# Side-chain replacements in a minibinder against Cro

A serine just ahead of a helix offered both its hydroxyl and its backbone to the binder. It belonged to the target, the antirepressor protein Cro from Escherichia coli.

Target sequence: MNDHVKKRVAGKFSQRELAMLMSTKQQSVSRWFNSKFPASRVLHLCQLMQWEVTPHELRPDIYPNPTDGLPCGNKCMSNESLAVNNDIHS

Starting minibinder, 68 residues: SNGEEEEEEEEEEELEKIHDPILPPSRIHLLRRLGEIYMETKNRDPEDARDIARTYRIFARVLARKLA

The predicted pose of the binder on its target:
Amino acid sequence: MNDHVKKRVAGKFSQRELAMLMSTKQQSVSRWFNSKFPASRVLHLCQLMQWEVTPHELRPDIYPNPTDGLPCGNKCMSNESLAVNNDIHS
Amino acid sequence: SNGEEEEEEEEEEELEKIHDPILPPSRIHLLRRLGEIYMETKNRDPEDARDIARTYRIFARVLARKLA
């Protein structure tokens, strides 16, 4: 897993929390972070991260386009926050 | 071969439930991509290939229900 991605995920969840949310063992999560992230977990982690991490960032070999696997195909951008970043930014 | 006890079968069922709401039928092209990656990696990284094969099964089951 990319260091940039690791830091974003670790900023939101501990590995213990991820193991509980993903119904797996903490040692498996640790292994995923130190090697390739498993293809079977990519979309789930992205969903837990509220798509702040994309499938392309986790497995660019499987998801070669930056929008691959995203839930909203043609309008899902980094500003998909519920509170609408536009209102808050200004 | 060693170290991978059999928790993964239970994981596969849970993963299928997780993927069901987030895999619309438009994602059917991912099956071809998973097959291509499996063929590229099965000899270099058997652990990853096994997980890719699991991912293929999960996606195929979810998408088949939605396309039926």
């Amino acid at each position: 897993m990319n260091d940039h991605v690791k830091k974003r995920v670790a900023g939101k969840f501990s590995q213990r929390e991820l193991a509980m949310l993903m119904s797996t063992k903490q040692q498996s999560v640790s292994r995923w972070f130190n090697s390739k992230f498993p293809a079977s977990r990519v979309l789930h982690l992205c969903q837990l991260m509220q798509w702040e991490v994309t499938p392309h960032e986790l497995r660019p070999d499987i998801y070669p386009n930056p929008t691959d696997g995203l839930p909203c195909g043609n309008k899902c951008m980094s500003n998909e926050s519920l509170a609408v970043n536009n209102d808050i930014h200004s | 071969s060693n170290g991978e006890e059999e928790e993964e079968e239970e994981e596969e069922e849970e993963l299928e439930k997780i993927h069901d709401p987030i895999l619309p039928p438009s994602r059917i092209h991912l099956l071809r991509r998973l097959g291509e990656i499996y063929m590229e990696t099965k000899n270099r990284d058997p652990e990853d290939a096994r997980d890719i094969a699991r991912t293929y099964r999960i996606f195929a089951r979810v998408l088949a229900r939605k396309l039926a």

All structures and outcomes here were computed, and none was checked by experiment. Target residues are marked "Cro" throughout, and the others belong to the binder.

At the start, binder helix 1 lay against Cro R41, L43 and H44, helix 2 covered Cro D61, I62 and Y63, and helix 3 met the loop bearing the serine, Cro S40. Each mutant was compared with its parent, the best design up to that point.

## L to K at position 23, D to E at position 51, R to K at position 54

The mutant ranked lower than the parent. K23 gave up the leucine's packing against Cro L43, and the pose shifted. E51 still hydrogen-bonded to Cro S40 but lost the aspartate's bonds to the backbone of Cro A39 and S40, perhaps because it was too long. K54 rested against Cro S40 without the arginine's hydrogen bond.

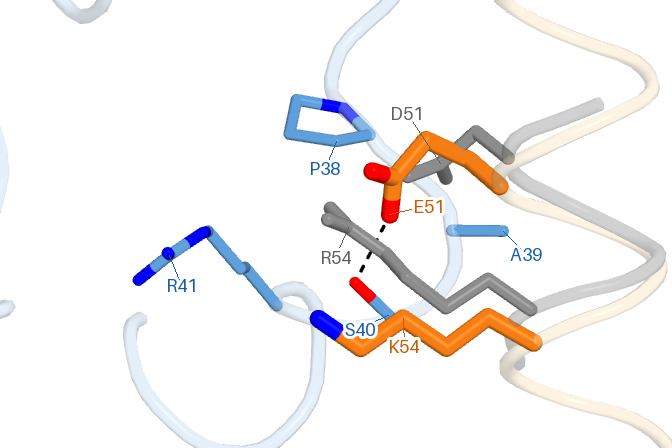
D to E at position 51 and R to K at position 54 beside Cro P38 to R41, with old side chains gray, new ones orange and target residues blue. Only one of the repeated predictions is pictured each time, with dashes for its possible hydrogen bonds; a bond that most other predictions lack is treated as absent in the text.

## E to N at position 7, E to D at position 11, D to Y at position 48

These replacements were predicted to weaken binding. The shorter D11 lost the salt bridge to Cro R41, while Y48 traded salt bridges with Cro K36 and R59 for a hydrogen bond and packing at Cro D61. N7 only grazed the target in the shifted pose. Losing the charge pairs was a plausible cost.

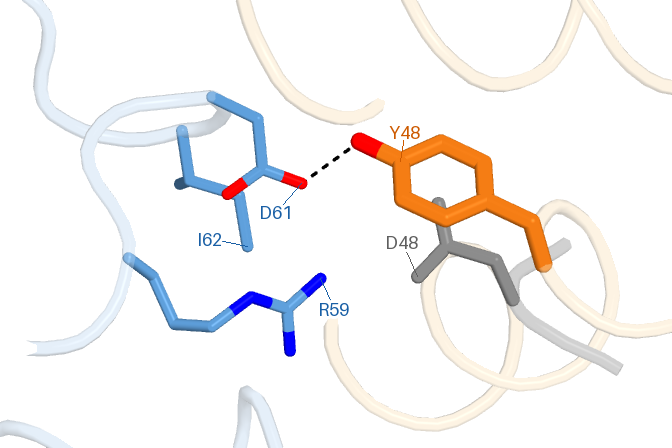
D to Y at position 48 near Cro R59, D61 and I62, with the old binder overlaid on the new pose.

## H to Y at position 19, R to Q at position 27, I to V at position 37

Predicted to bind more tightly, this mutant became the parent. H19 had simply leaned on Cro L43, whereas Y19 also packed against Cro H44 and hydrogen-bonded to the backbone of Cro S40 and H44. Tyrosine can lay its ring on a nonpolar surface while extending a hydroxyl toward exposed backbone. Q27 added a bond to the Cro G69 backbone, and V37 preserved the packing on Cro D61 and I62. Elsewhere, H29 gained a bond to Cro D68. No single replacement could be credited.

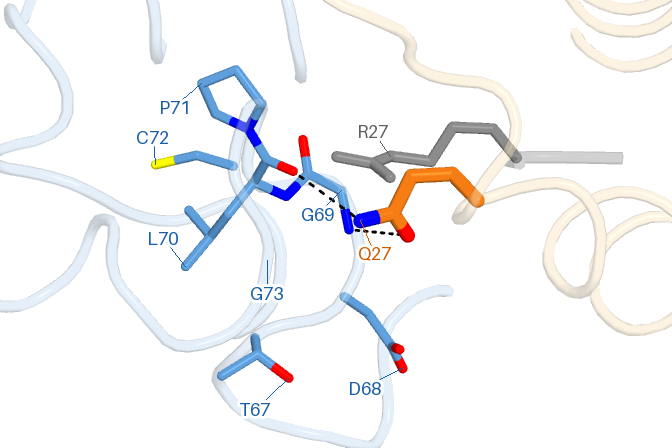
R to Q at position 27 beside the Cro segment from T67 to G73.

## I to F at position 18, H to T at position 29, D to A at position 45, D to E at position 51

This set was expected to hurt binding. F18 spread from Cro H44 onto Cro L43 and Q47, but Y19 lost its hold on Cro H44. T29 dropped the hydrogen bond to Cro D68, A45 could not pair with Cro K36, and E51 again missed the backbone that aspartate had bound.

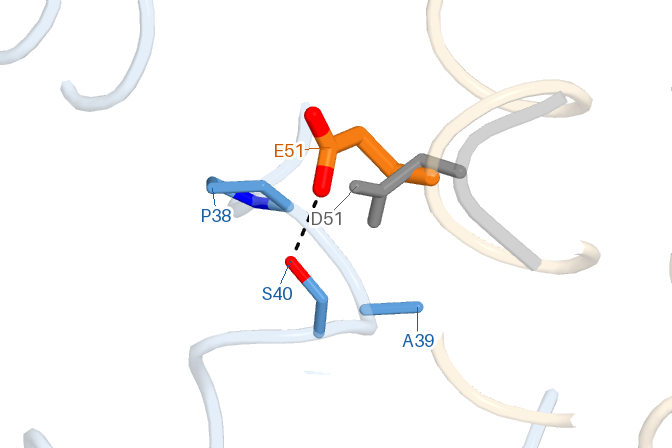
D to E at position 51 beside Cro P38, A39 and S40.

## Y to S at position 19, R to M at position 33, T to V at position 55

Predicted binding was far worse. S19, probably too short, lost the tyrosine's backbone bonds and scarcely reached Cro L43. M33 lay on Cro P64 without the arginine's bond to the Cro D61 backbone. V55 kept threonine's packing but had no hydroxyl for the Cro S40 backbone. The pose also moved.

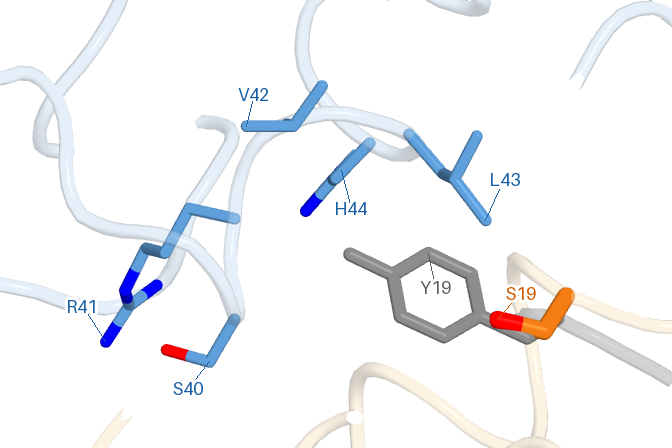
Y to S at position 19 beside Cro S40 to H44.

## I to T at position 22, L to M at position 34, V to E at position 37

The mutant ranked far below the parent. It adopted a different pose, in which T22 left the isoleucine's place on Cro Q47 and W51, and residue 34 moved from Cro I62 to Cro A39. E37 paired with Cro R59. Valine had packed against Cro D61 and I62, an acidic and nonpolar spot likely to disfavor a carboxylate.

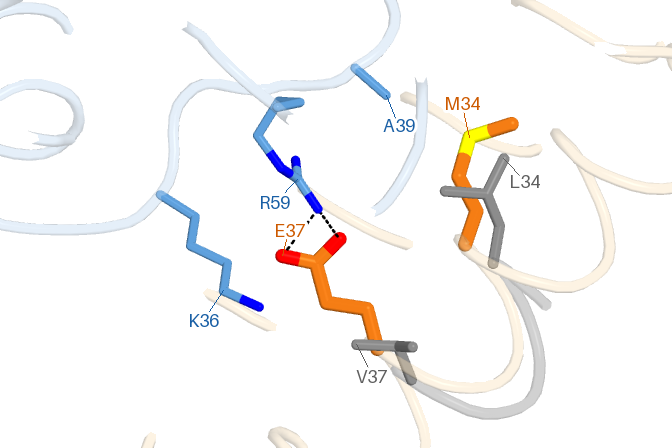
V to E at position 37 and L to M at position 34 near Cro K36, A39 and R59, with the old binder overlaid on the new pose.

## L to T at position 30, L to I at position 34, D to W at position 48

Together these were predicted to be damaging. The smaller T30 kept Cro Y63 but lost Cro D68, and I34 only brushed Cro I62, where leucine had packed. W48 covered Cro K36, F37 and P38, which apparently did not make up for losses that included both of the aspartate's salt bridges.

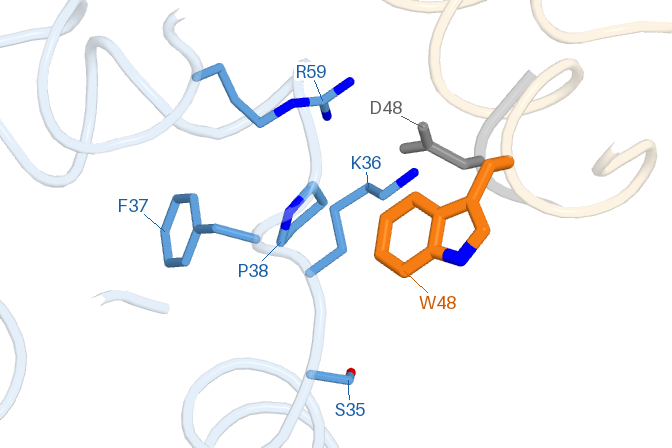
D to W at position 48 beside Cro K36, F37, P38 and R59.

## P to Q at position 24, Q to D at position 27, D to E at position 48, R to M at position 54

This mutant ranked higher and was carried forward. Residue 24 moved its packing from Cro P71 to Cro C72, L23 returned to Cro L43, and E11 added packing on Cro R41. However, D27 lost the glutamine's backbone bonds, E48 bridged only to Cro R59, and M54 hardly met Cro S40. The contacts did not clearly explain the gain.

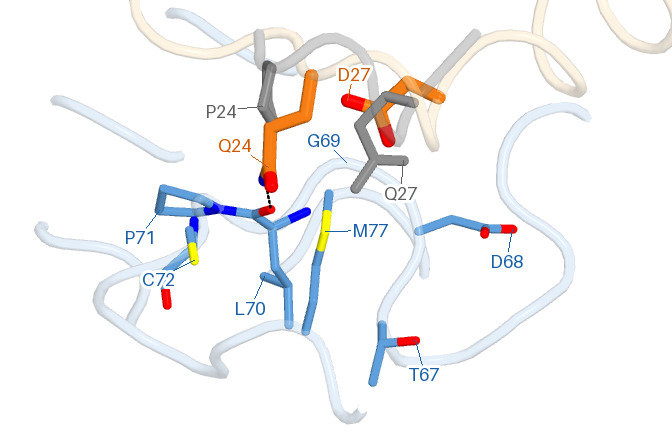
Q to D at position 27 and P to Q at position 24 along Cro T67 to C72.

## Q to E at position 24, L to R at position 34, E to Q at position 48

Weaker binding was predicted. E24 stayed on Cro C72, and R34 exchanged packing on Cro I62 for packing and a hydrogen bond at Cro Y63. Q48 bonded to Cro R59 and the Cro K36 backbone, but its neutral amide could not keep the salt bridge. T55 also lost its bond to the Cro S40 backbone.

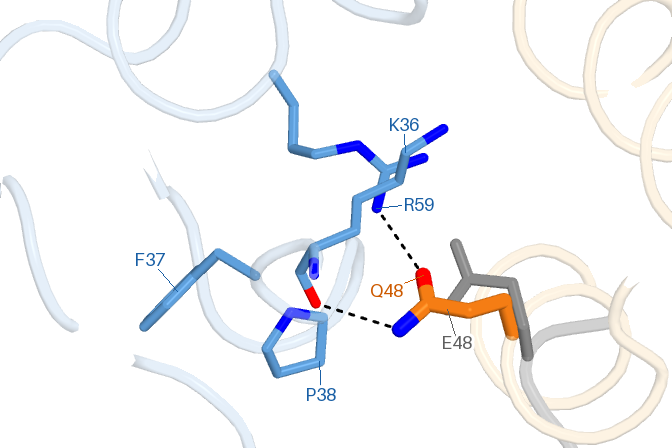
E to Q at position 48 beside Cro K36, F37, P38 and R59.

## L to E at position 15, L to A at position 23, Q to D at position 24, V to I at position 37

The mutant was predicted to bind much more weakly. E15 and D24 came away from Cro S40 and C72, respectively, and A23 no longer reached Cro L43. Although I37 added packing on Cro D61, the pose shifted and E11 and I18 lost their partners, suggesting that helix 1 had loosened.

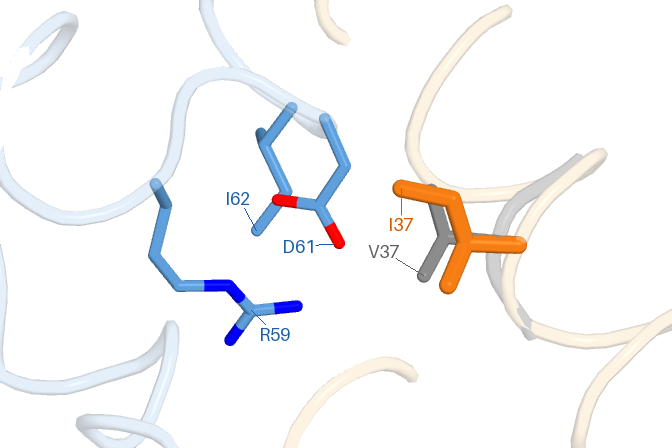
V to I at position 37 beside Cro R59, D61 and I62.

## L to Y at position 23, L to N at position 30, R to L at position 44

This combination ranked lower. Y23 lost the leucine's contact with Cro L43, and residue 44 had no stable partner before or after. N30 kept its packing and added hydrogen bonds to Cro D68 and the Cro I62 backbone, though these may not have repaid the cost of taking an amide out of water.

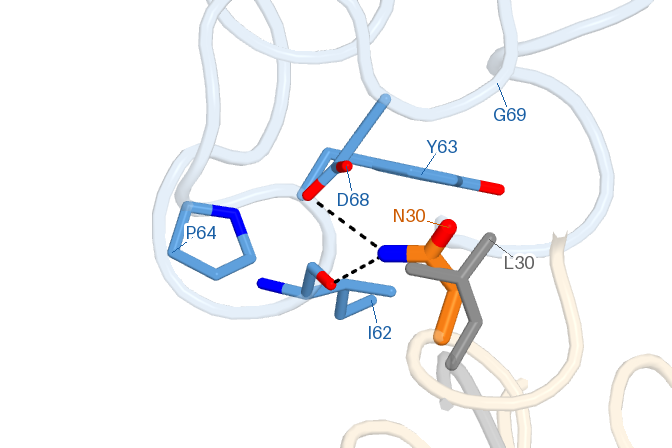
L to N at position 30 among Cro I62, Y63, P64 and D68.

## E to A at position 13, L to A at position 34, M to R at position 54

These replacements were predicted to be advantageous and gave a new parent. Residue 13 remained off the interface, A34 surrendered most of the contact with Cro I62, and the restored R54 packed on Cro S40 despite the nearby positive charge of Cro R41. The clearest gain lay elsewhere, as Y19 added bonds to the backbone of Cro A39, V42 and L43. The benefit may therefore have been indirect, through a better seated tyrosine.

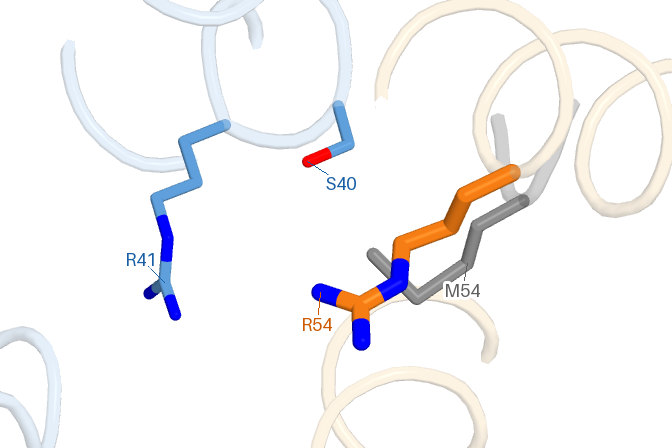
M to R at position 54 beside Cro S40 and R41.

## E to S at position 11, A to I at position 34, V to N at position 37

The mutant was predicted to bind worse. S11 forfeited the salt bridge to Cro R41, and I34 skimmed Cro I62 much as alanine had. N37 stayed on Cro I62 but hydrogen-bonded to Cro D61 in place of packing there. Y19 lost its bonds to Cro A39 and V42.

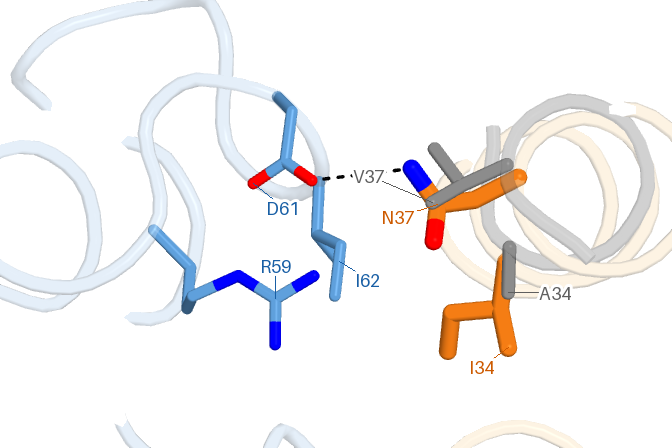
V to N at position 37 and A to I at position 34 near Cro R59, D61 and I62.

## D to N at position 51, R to L at position 54, T to V at position 55

These helix 3 changes were expected to hurt. N51, similar in size to aspartate but uncharged, lost the hydrogen bonds to Cro A39 and S40. L54 and V55 both packed on Cro S40, but threonine's backbone bond was gone. This stretch of target seemed to need polar partners as well as a matching shape.

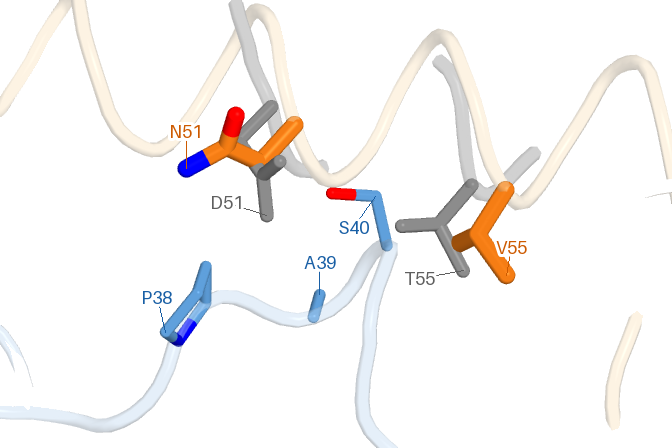
D to N at position 51 and T to V at position 55 beside Cro P38, A39 and S40.

## L to K at position 23, R to K at position 33, E to L at position 48

The mutant ranked far lower. It could not be placed reliably on the target, so its contacts were unknown. In the parent, L23 had packed on Cro L43, R33 had bonded to the Cro D61 backbone, and E48 had paired with Cro K36 and R59.

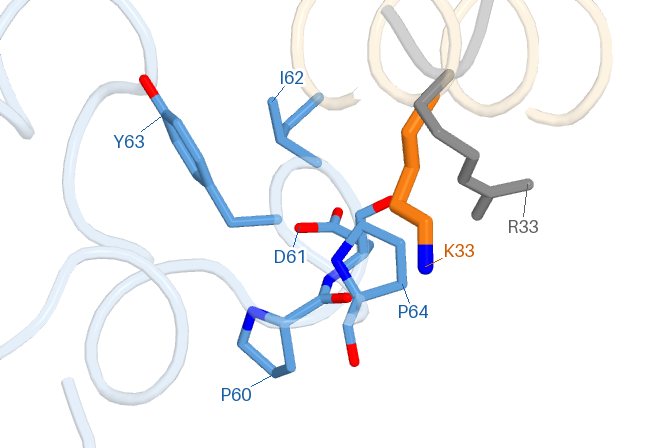
R to K at position 33 near Cro P60 to P64, with the mutant overlaid on the parent's pose.

## L to Y at position 15, H to K at position 29, E to Q at position 48

Much weaker binding was predicted. Y15 kept the leucine's packing and added a hydrogen bond to Cro R41, while K29 replaced histidine's contacts at Cro D68 with a salt bridge. Q48 reduced both of glutamate's salt bridges to hydrogen bonds, and Y19 lost its bond to Cro L43. The missing charge probably mattered, but the contacts did not fully explain so large a drop.

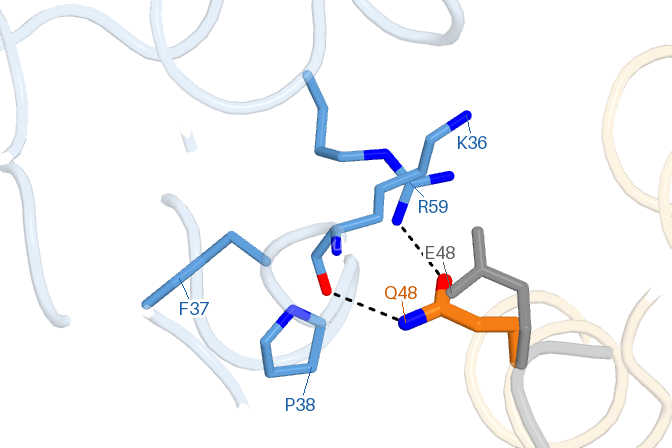
E to Q at position 48 near Cro K36, F37, P38 and R59.

## E to L at position 11, Y to K at position 19, D to I at position 27, F to M at position 59

This set was predicted to be severely damaging. The flexible K19 reproduced none of the tyrosine's contacts, L11 lay on Cro S40 without the salt bridge to Cro R41, and M59 lost most of phenylalanine's packing on Cro I62 and Y63. I27 removed a negative charge near Cro D68 but found no partner in the shifted pose.

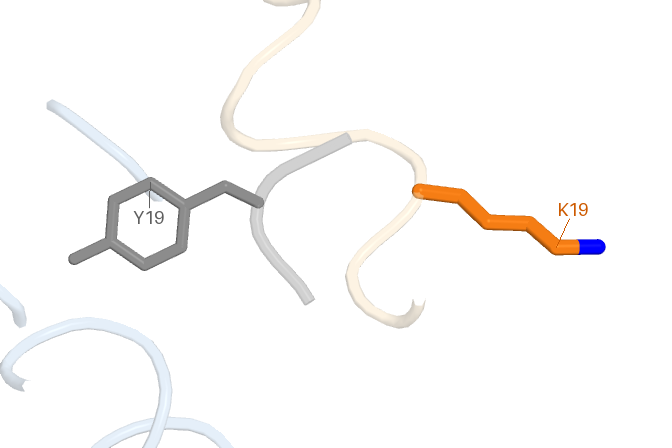
Y to K at position 19, with the old binder overlaid on the new pose and no target residue near enough to draw.

## H to Y at position 29, L to I at position 30, R to N at position 33, I to D at position 52

The mutant was predicted to bind far worse. Y29 added contacts with Cro P64 and N65, I30 packed as leucine had, and the shorter N33 bonded to the backbone of Cro I62 instead of Cro D61. Residue 52 stayed marginal, but E48 lost its bridge to Cro R59, possibly disturbed by the new acid a turn away. The contacts left the size of the loss unclear.

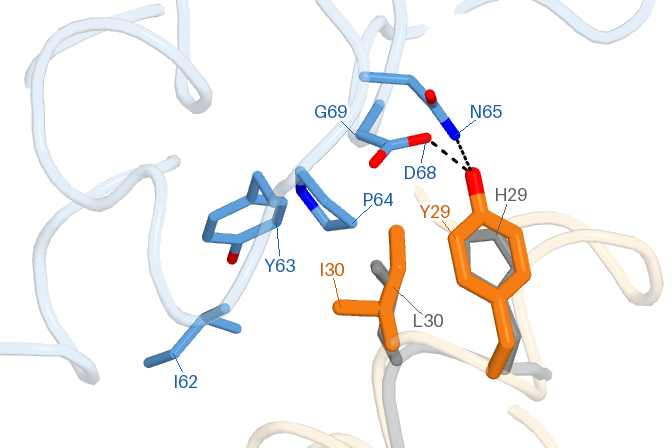
L to I at position 30 and H to Y at position 29 near Cro Y63, P64, N65 and D68.

## L to R at position 30, I to K at position 52, T to N at position 55

This mutant ranked far beneath the parent. No dependable pose emerged, so any explanation was tentative. R30 put a long, charged side chain where leucine had fitted against Cro Y63, K52 may have repelled Cro R59, and N55 replaced a hydroxyl that had served the Cro S40 backbone.

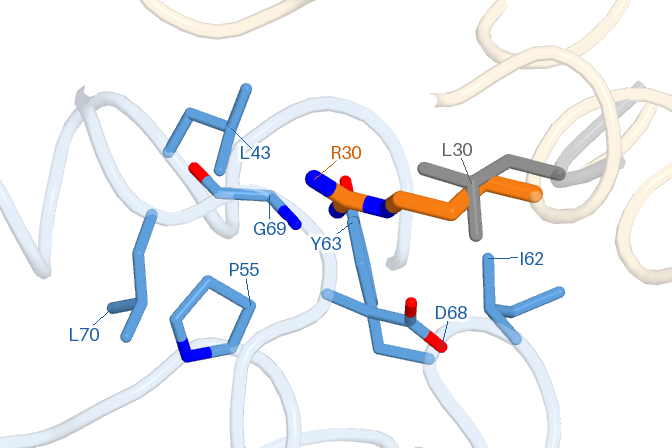
L to R at position 30 near Cro I62, Y63 and D68, with the mutant overlaid on the parent's pose.

## The resulting design

The best design was the parent that emerged from the replacements at positions 13, 34 and 54.

Final sequence: SNGEEEEEEEEEAELEKIYDPILQPSDIHLLRRAGEVYMETKNRDPEEARDIARTYRIFARVLARKLA

It differed from the start by A13, Y19, Q24, D27, A34, V37 and E48. It ranked far higher than the starting design, and its interface was predicted with confidence.

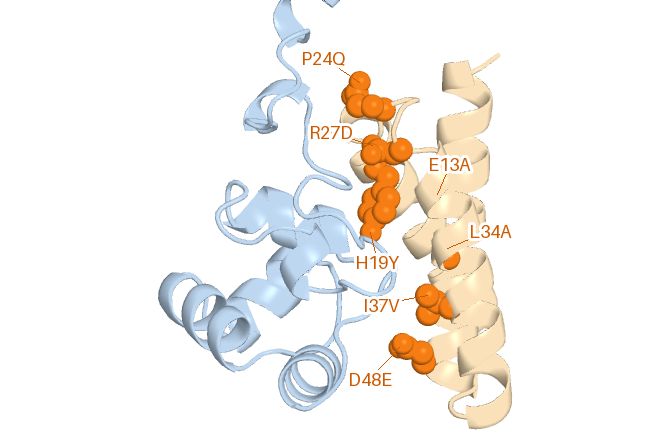
The whole final complex, with Cro pale blue, the binder pale orange and side chains that differ from the start as orange spheres.

## What the predictions favored

Replacements always came in groups, so these preferences were inferred. At the center, the predictions favored hydrogen bonds to the backbone from Cro A39 to L43. These came from a tyrosine at 19, a short carboxylate at 51 and a threonine at 55. On either side, they favored glutamate at 11 for Cro R41 and an acid at 48 for Cro K36 and R59.

Nonpolar side chains completed the fit, with L15 and I18 along Cro R41 and H44, I22 and L23 on Cro L43, and L30, V37 and F59 around Cro I62 and Y63. Arginine at 33 combined packing there with a backbone bond, and every mutant lacking it ranked far lower. Position 34 could be as small as alanine, and like charges near D27 and R54 were tolerated in the models.

The predictions argued against neutralizing 11, 48 or 51, lengthening 51, removing the ring at 19 or the hydroxyl at 55, and putting polar or charged groups at the nonpolar packing positions. Extra bulk or new hydrogen bonds elsewhere generally did not offset those losses.